The target is a bacterial PilZ domain-containing protein.

Target sequence: MFSRKTNDLLFEFFDEERRAFFRVKPSSKKPITVSIGRNRYKVKDIGAGGMSIYRSVEDKGLERGKKYPFKITLPLINEVISGTFRIVDISDRAYHCIFVNLGIEKREKVHLFVLERQKEELRAKRTS

Starting nanobody, numbered sequentially along the chain: QVQLVESGGGLVQAGGSLRLSCAASRSVDHILIMGWYRQAPGKQRELVADINKYGKADYADSVKGRFTIARDNAKNTAYLQMNSLKPEDTAVYYCNAILLRTRLEGLWGQGTQVTVSS

All structures and binding changes here are computed predictions, and none has been checked by experiment.

## Variant 1: N96->M

With N96->M at the base of the nanobody's CDR3, predicted affinity rises sharply. Neither asparagine nor methionine holds a steady contact with the target here, but the whole binder shifts. Its Y54 gains a hydrogen bond to target E79, while L100 settles against target R107 and the T102 backbone hydrogen-bonds to that arginine. Binder L32 loses its contact with target L115.

The benefit is probably indirect, coming from how the loops sit. This variant becomes the baseline.

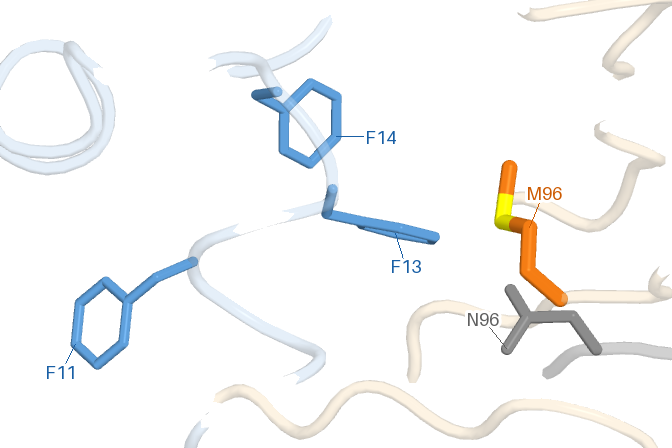
N96->M near target F11, F13 and F14, with the old side chain in gray, the new one in orange and target residues in blue. Each close-up shows one of several predicted models, with close polar atoms joined by dashes; some don't hold up in repeat predictions, and the text doesn't count them.

## Variant 2: R101->Q

R101->Q, in CDR3, makes predicted affinity fall steeply. The arginine only grazes target I104 and R107, yet with glutamine the complex can no longer be modelled reliably. Such light contacts don't explain the loss, though the arginine may help shape the loop between binder L100 and T102. The baseline keeps R101.

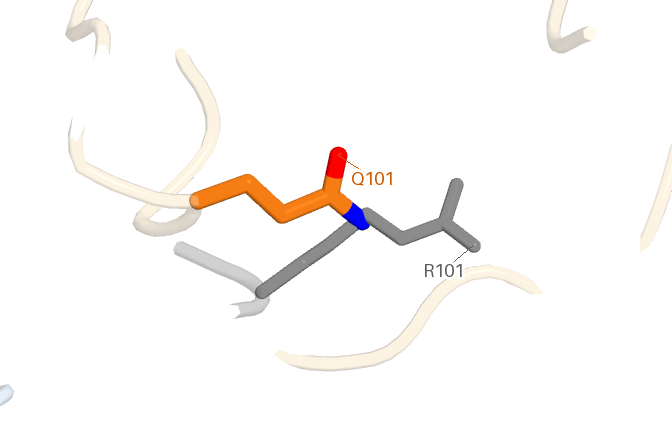
R101->Q, with no target residue close enough to be drawn.

## Variant 3: Y54->F, L100->Q, E105->D

Combining Y54->F in CDR2 with L100->Q and E105->D in CDR3 greatly decreases predicted affinity, and no dependable binding mode emerges.

In the baseline, Y54 lies against target I77, E79 and L112 and hydrogen-bonds to E79. Phenylalanine keeps the ring but lacks the hydroxyl. L100 rests on target I104, R107, E108 and H111, where a polar glutamine would offer less hydrophobic surface. Binder E105 has no lasting contact. The first two substitutions are the likelier causes, but they can't be separated, and all three are dropped.

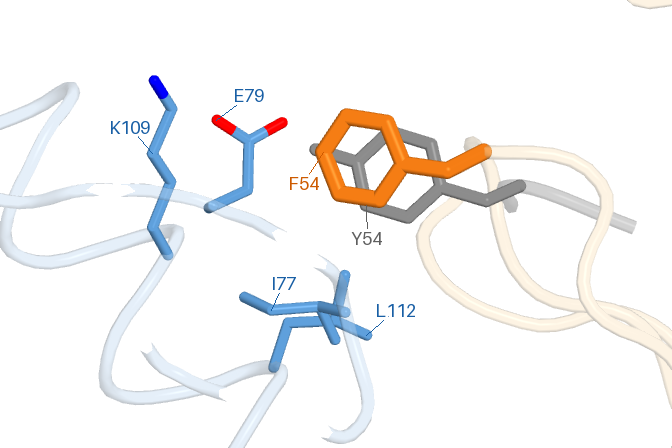
Y54->F with target I77, E79, K109 and L112.

## Variant 4: D58->E, A97->S, L100->Q

Predicted affinity falls a long way with D58->E, A97->S and L100->Q, leaving the binder's placement uncertain.

D58, in CDR2, forms salt bridges with target K119 and R123 while sitting near the negatively charged E116. Glutamate preserves the charge but reaches farther, which could upset that arrangement. A97 makes no steady contact. L100->Q is shared with variant 3, so it is a suspect, though not an isolated one. The baseline stands.

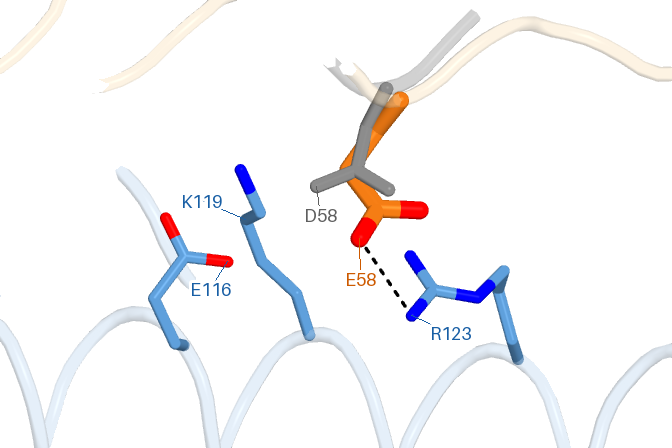
D58->E with target E116, K119 and R123.

## Variant 5: I33->K, Y54->W

Pairing I33->K in CDR1 with Y54->W produces a large decrease in predicted affinity and no trustworthy model of the complex.

I33 covers target L112 and L115, a hydrophobic patch where a lysine's charge would be costly to bury. At position 54, tryptophan is bulkier than tyrosine and cannot put a hydroxyl beside target E79. Either could be responsible, and neither is kept.

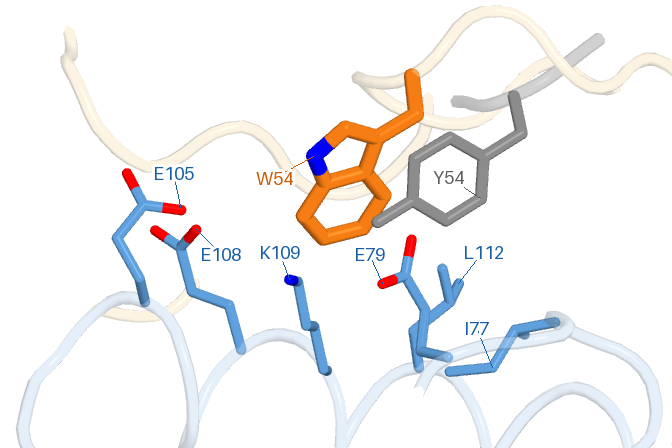
Y54->W with target I77, E79, E105, E108, K109 and L112.

## Variant 6: D50->Q, D58->V, L100->V

With D50->Q, D58->V and L100->V together, predicted affinity falls heavily and the binder finds no convincing position.

CDR2's D50 pairs with target K119, and D58 with both K119 and R123. Neutral replacements cannot form these salt bridges. Valine at 100 is still hydrophobic, but it is shorter than leucine and may not span the surface from target I104 to H111. Their separate costs are unknown, and the baseline is unchanged.

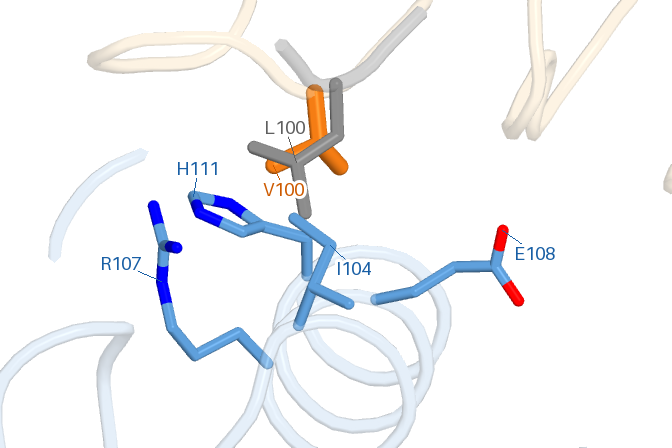
L100->V laid onto the baseline's pose, with target I104, R107, E108 and H111.

## Variant 7: L32->F

The single CDR1 substitution L32->F sharply decreases predicted affinity. Leucine nestles against target E108, H111 and L112, whereas the phenylalanine variant cannot be placed with confidence. Both side chains are hydrophobic, so shape is the likely issue: a wide, rigid ring may not fit against this stretch of helix. L32 stays.

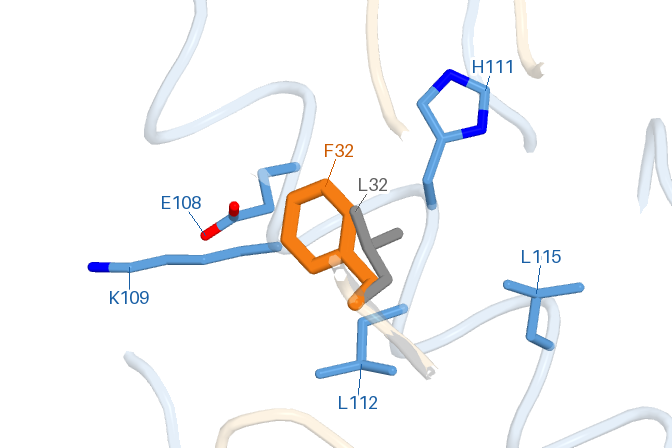
L32->F laid onto the baseline's pose, with target E108, K109, H111, L112 and L115.

## Variant 8: R101->Q, G106->N

When R101->Q is joined by G106->N, also in CDR3, predicted affinity falls clearly. The faint contacts of R101 with target I104 and R107 disappear, as does that of G106 with target L10, and neither new residue finds a steady partner. The binder shifts, so that its L32 regains target L115 while I33 loses target L112.

The fall is smaller than with R101->Q alone, suggesting that N106 partly compensates. The pair is not carried forward.

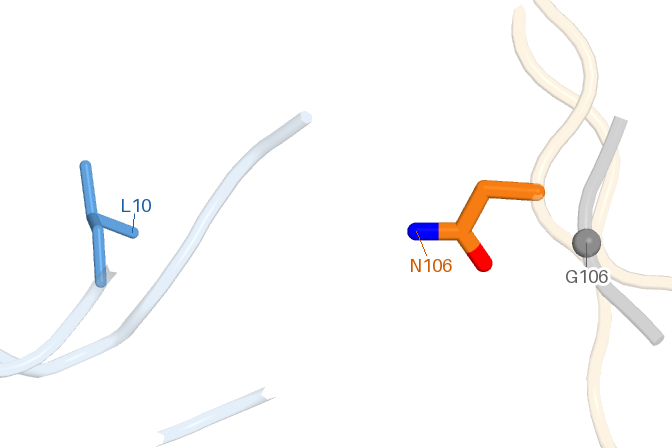
G106->N with target L10.

## Variant 9: K53->Y, D58->W, T102->Q

K53->Y, D58->W and T102->Q together bring a steep decrease in predicted affinity, with no reliable docking arrangement.

CDR2's K53 lies along target E108 and forms a salt bridge with it, which tyrosine cannot do. Tryptophan at 58 puts a large neutral ring where an acid pairs with target K119 and R123. T102 bonds to target R107 through its backbone, which glutamine could in principle also do. The lost charge pairs seem the likelier explanation, and the baseline is retained.

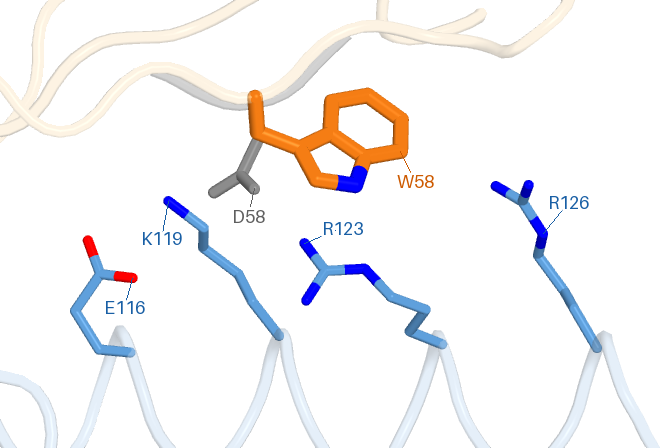
D58->W laid onto the baseline's pose, with target E116, K119, R123 and R126.

## Variant 10: D29->S, E105->V, G106->N

With D29->S in CDR1 plus E105->V and G106->N in CDR3, predicted affinity clearly increases.

Where glycine only skimmed target L10, N106 lies against target F14 and hydrogen-bonds to the F14 backbone and to R19. The binder shifts, and its L104 also comes to rest on R19. V105 brushes target E16, where E105 had no steady contact. S29 gives up the aspartate's slight contact with target E108.

Removing two acids near target glutamates may ease repulsion, while the asparagine adds hydrogen bonds. The credit can't be divided, and all three enter the baseline.

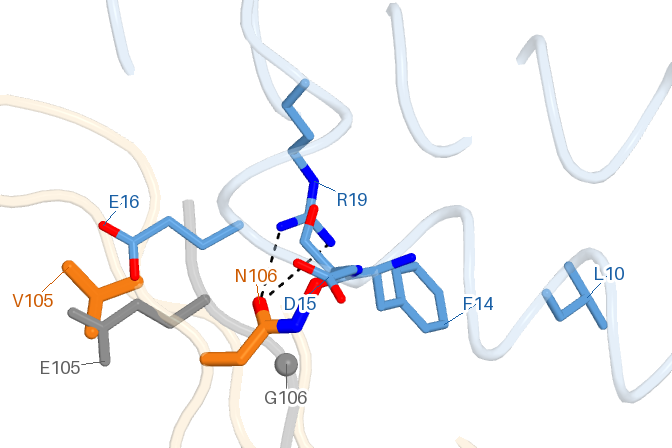
G106->N and E105->V with target L10, F14, D15, E16 and R19.

## Variant 11: L32->E

L32->E makes predicted affinity fall drastically, and the modelled complex becomes unreliable. The leucine still sits on target E108, H111 and L112, so glutamate would bring negative charge next to E108 and remove hydrophobic cover from L112. Together with variant 7, this suggests the site needs both leucine's shape and its nonpolar character. The substitution is discarded.

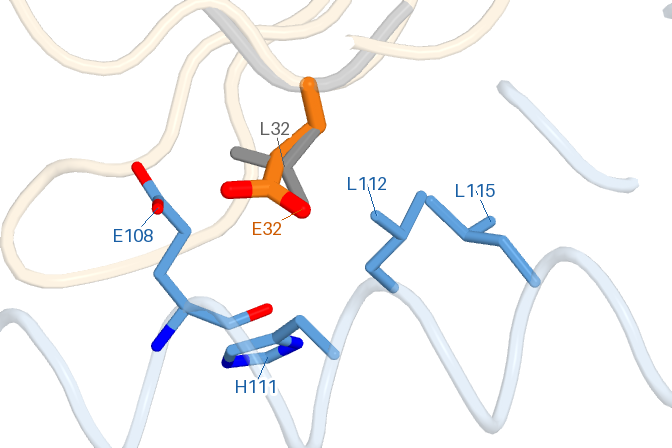
L32->E laid onto the baseline's pose, with target E108, H111, L112 and L115.

## Variant 12: M96->N, L99->V

Predicted affinity rises clearly when M96->N, which restores the starting residue, is combined with L99->V in CDR3.

In the baseline M96 now leans on target F14, and asparagine gives that contact up. Position 99 has no steady target contact with either side chain, so these contacts don't explain the gain. An effect on CDR3's conformation is possible, and methionine's earlier advantage seems to depend on the surrounding sequence. Both substitutions join the baseline.

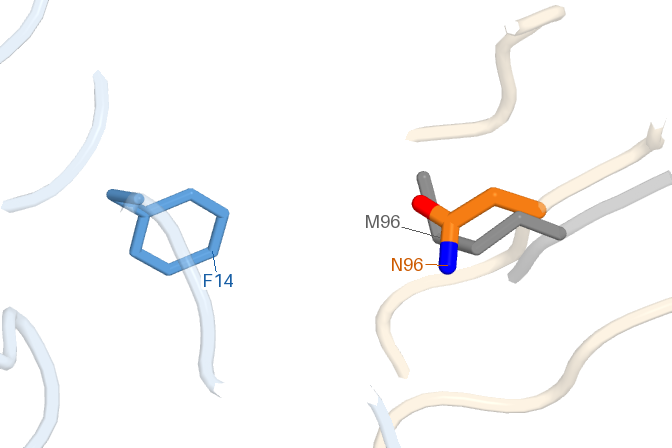
M96->N with target F14.

## Variant 13: V99->S, V105->E, N106->E

The CDR3 set V99->S, V105->E and N106->E greatly decreases predicted affinity, leaving the binding mode unresolved.

In this baseline neither valine holds a steady target contact, and N106 only grazes target F11 and F13, so little direct contact is at stake. Two added acids may suit this hydrophobic neighborhood poorly, or serine may alter the loop's shape. None is adopted.

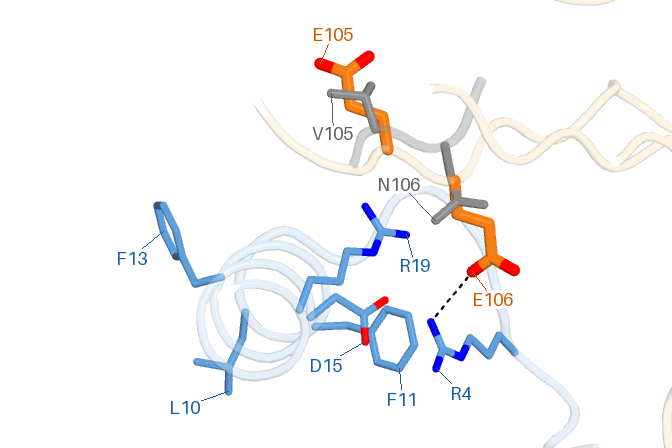
N106->E and V105->E with target R4, L10, F11, F13, D15 and R19.

## Variant 14: Y59->W, R103->N

With Y59->W in CDR2 and R103->N in CDR3, predicted affinity is essentially unchanged. Tryptophan loses the tyrosine's glancing contact with target R123. N103 just reaches target R19, where the arginine had no steady partner. The binder moves, but both positions appear peripheral, and the baseline stays as it is.

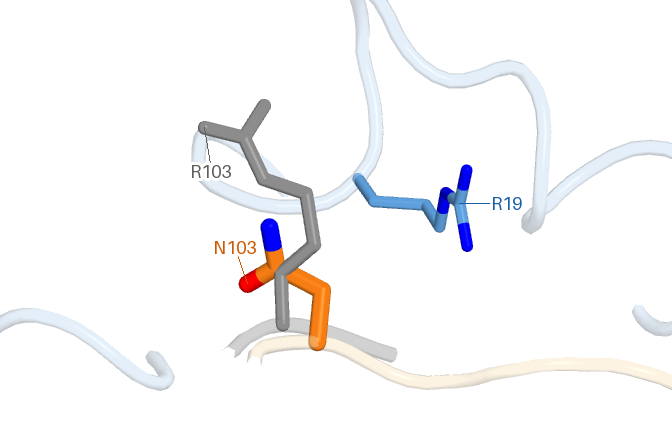
R103->N with target R19.

## Variant 15: D58->N, L100->E, L104->T

Under D58->N, L100->E and L104->T, predicted affinity falls sharply and no credible complex is found.

Asparagine has roughly the shape of D58 but lacks the charge that pairs with target K119 and R123. Glutamate at 100 would place an acid by target I104 and E108. Binder L104 now rests on target H111 and L115, which a small, polar threonine would cover poorly. Any of these could contribute, and all are dropped.

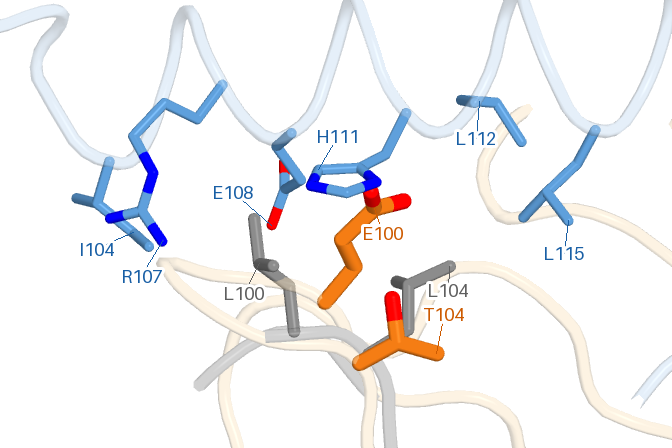
L100->E and L104->T laid onto the baseline's pose, with target I104, R107, E108, H111, L112 and L115.

## The resulting design

The best design is variant 12, which differs from the start by D29->S, L99->V, E105->V and G106->N. Its predicted affinity is far higher than the start's, and its interface is modelled with confidence.

Final sequence: QVQLVESGGGLVQAGGSLRLSCAASRSVSHILIMGWYRQAPGKQRELVADINKYGKADYADSVKGRFTIARDNAKNTAYLQMNSLKPEDTAVYYCNAIVLRTRLVNLWGQGTQVTVSS

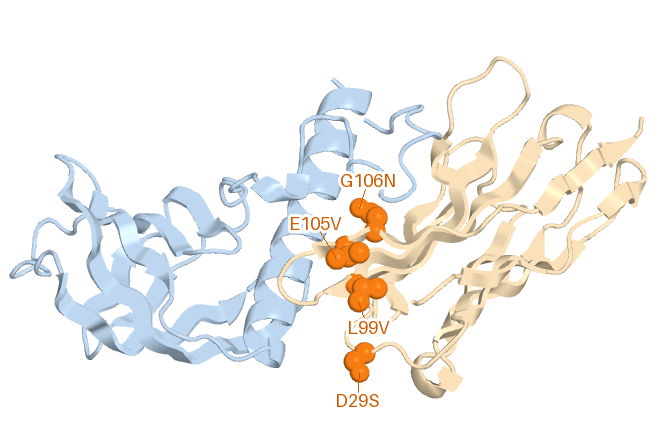
The final complex, with the target in pale blue, the binder in pale orange and side chains that differ from the start as orange spheres.

## What the predictions favor

The predictions favor aliphatic side chains along the target's helical surface. Binder L32, I33, I98, L100 and L104 together cover target I104, H111, L112 and L115. The evidence is most direct for L32, where both an aromatic ring and an acid are strongly disfavored.

Around that core, the models pair complementary charges: binder D50 and D58 with target K119, D58 with R123, K53 with E108, and K56 with E116. Hydrogen bonds run from binder H30 to target E108, N52 to E116, Y54 to E79, and the T102 backbone to R107. Framework W108 adds a contact with target F11.

The predicted gains come from changes outside this core, mostly in CDR3, where neutral residues at 105 and 106 accompany the best results. Avoid replacing R101 with glutamine, despite its sparse contacts. It also looks prudent to avoid polar or charged residues in the hydrophobic core and to leave D58, Y54 and L100 alone. Every variant that changes one of those three loses much predicted affinity, though always alongside other substitutions.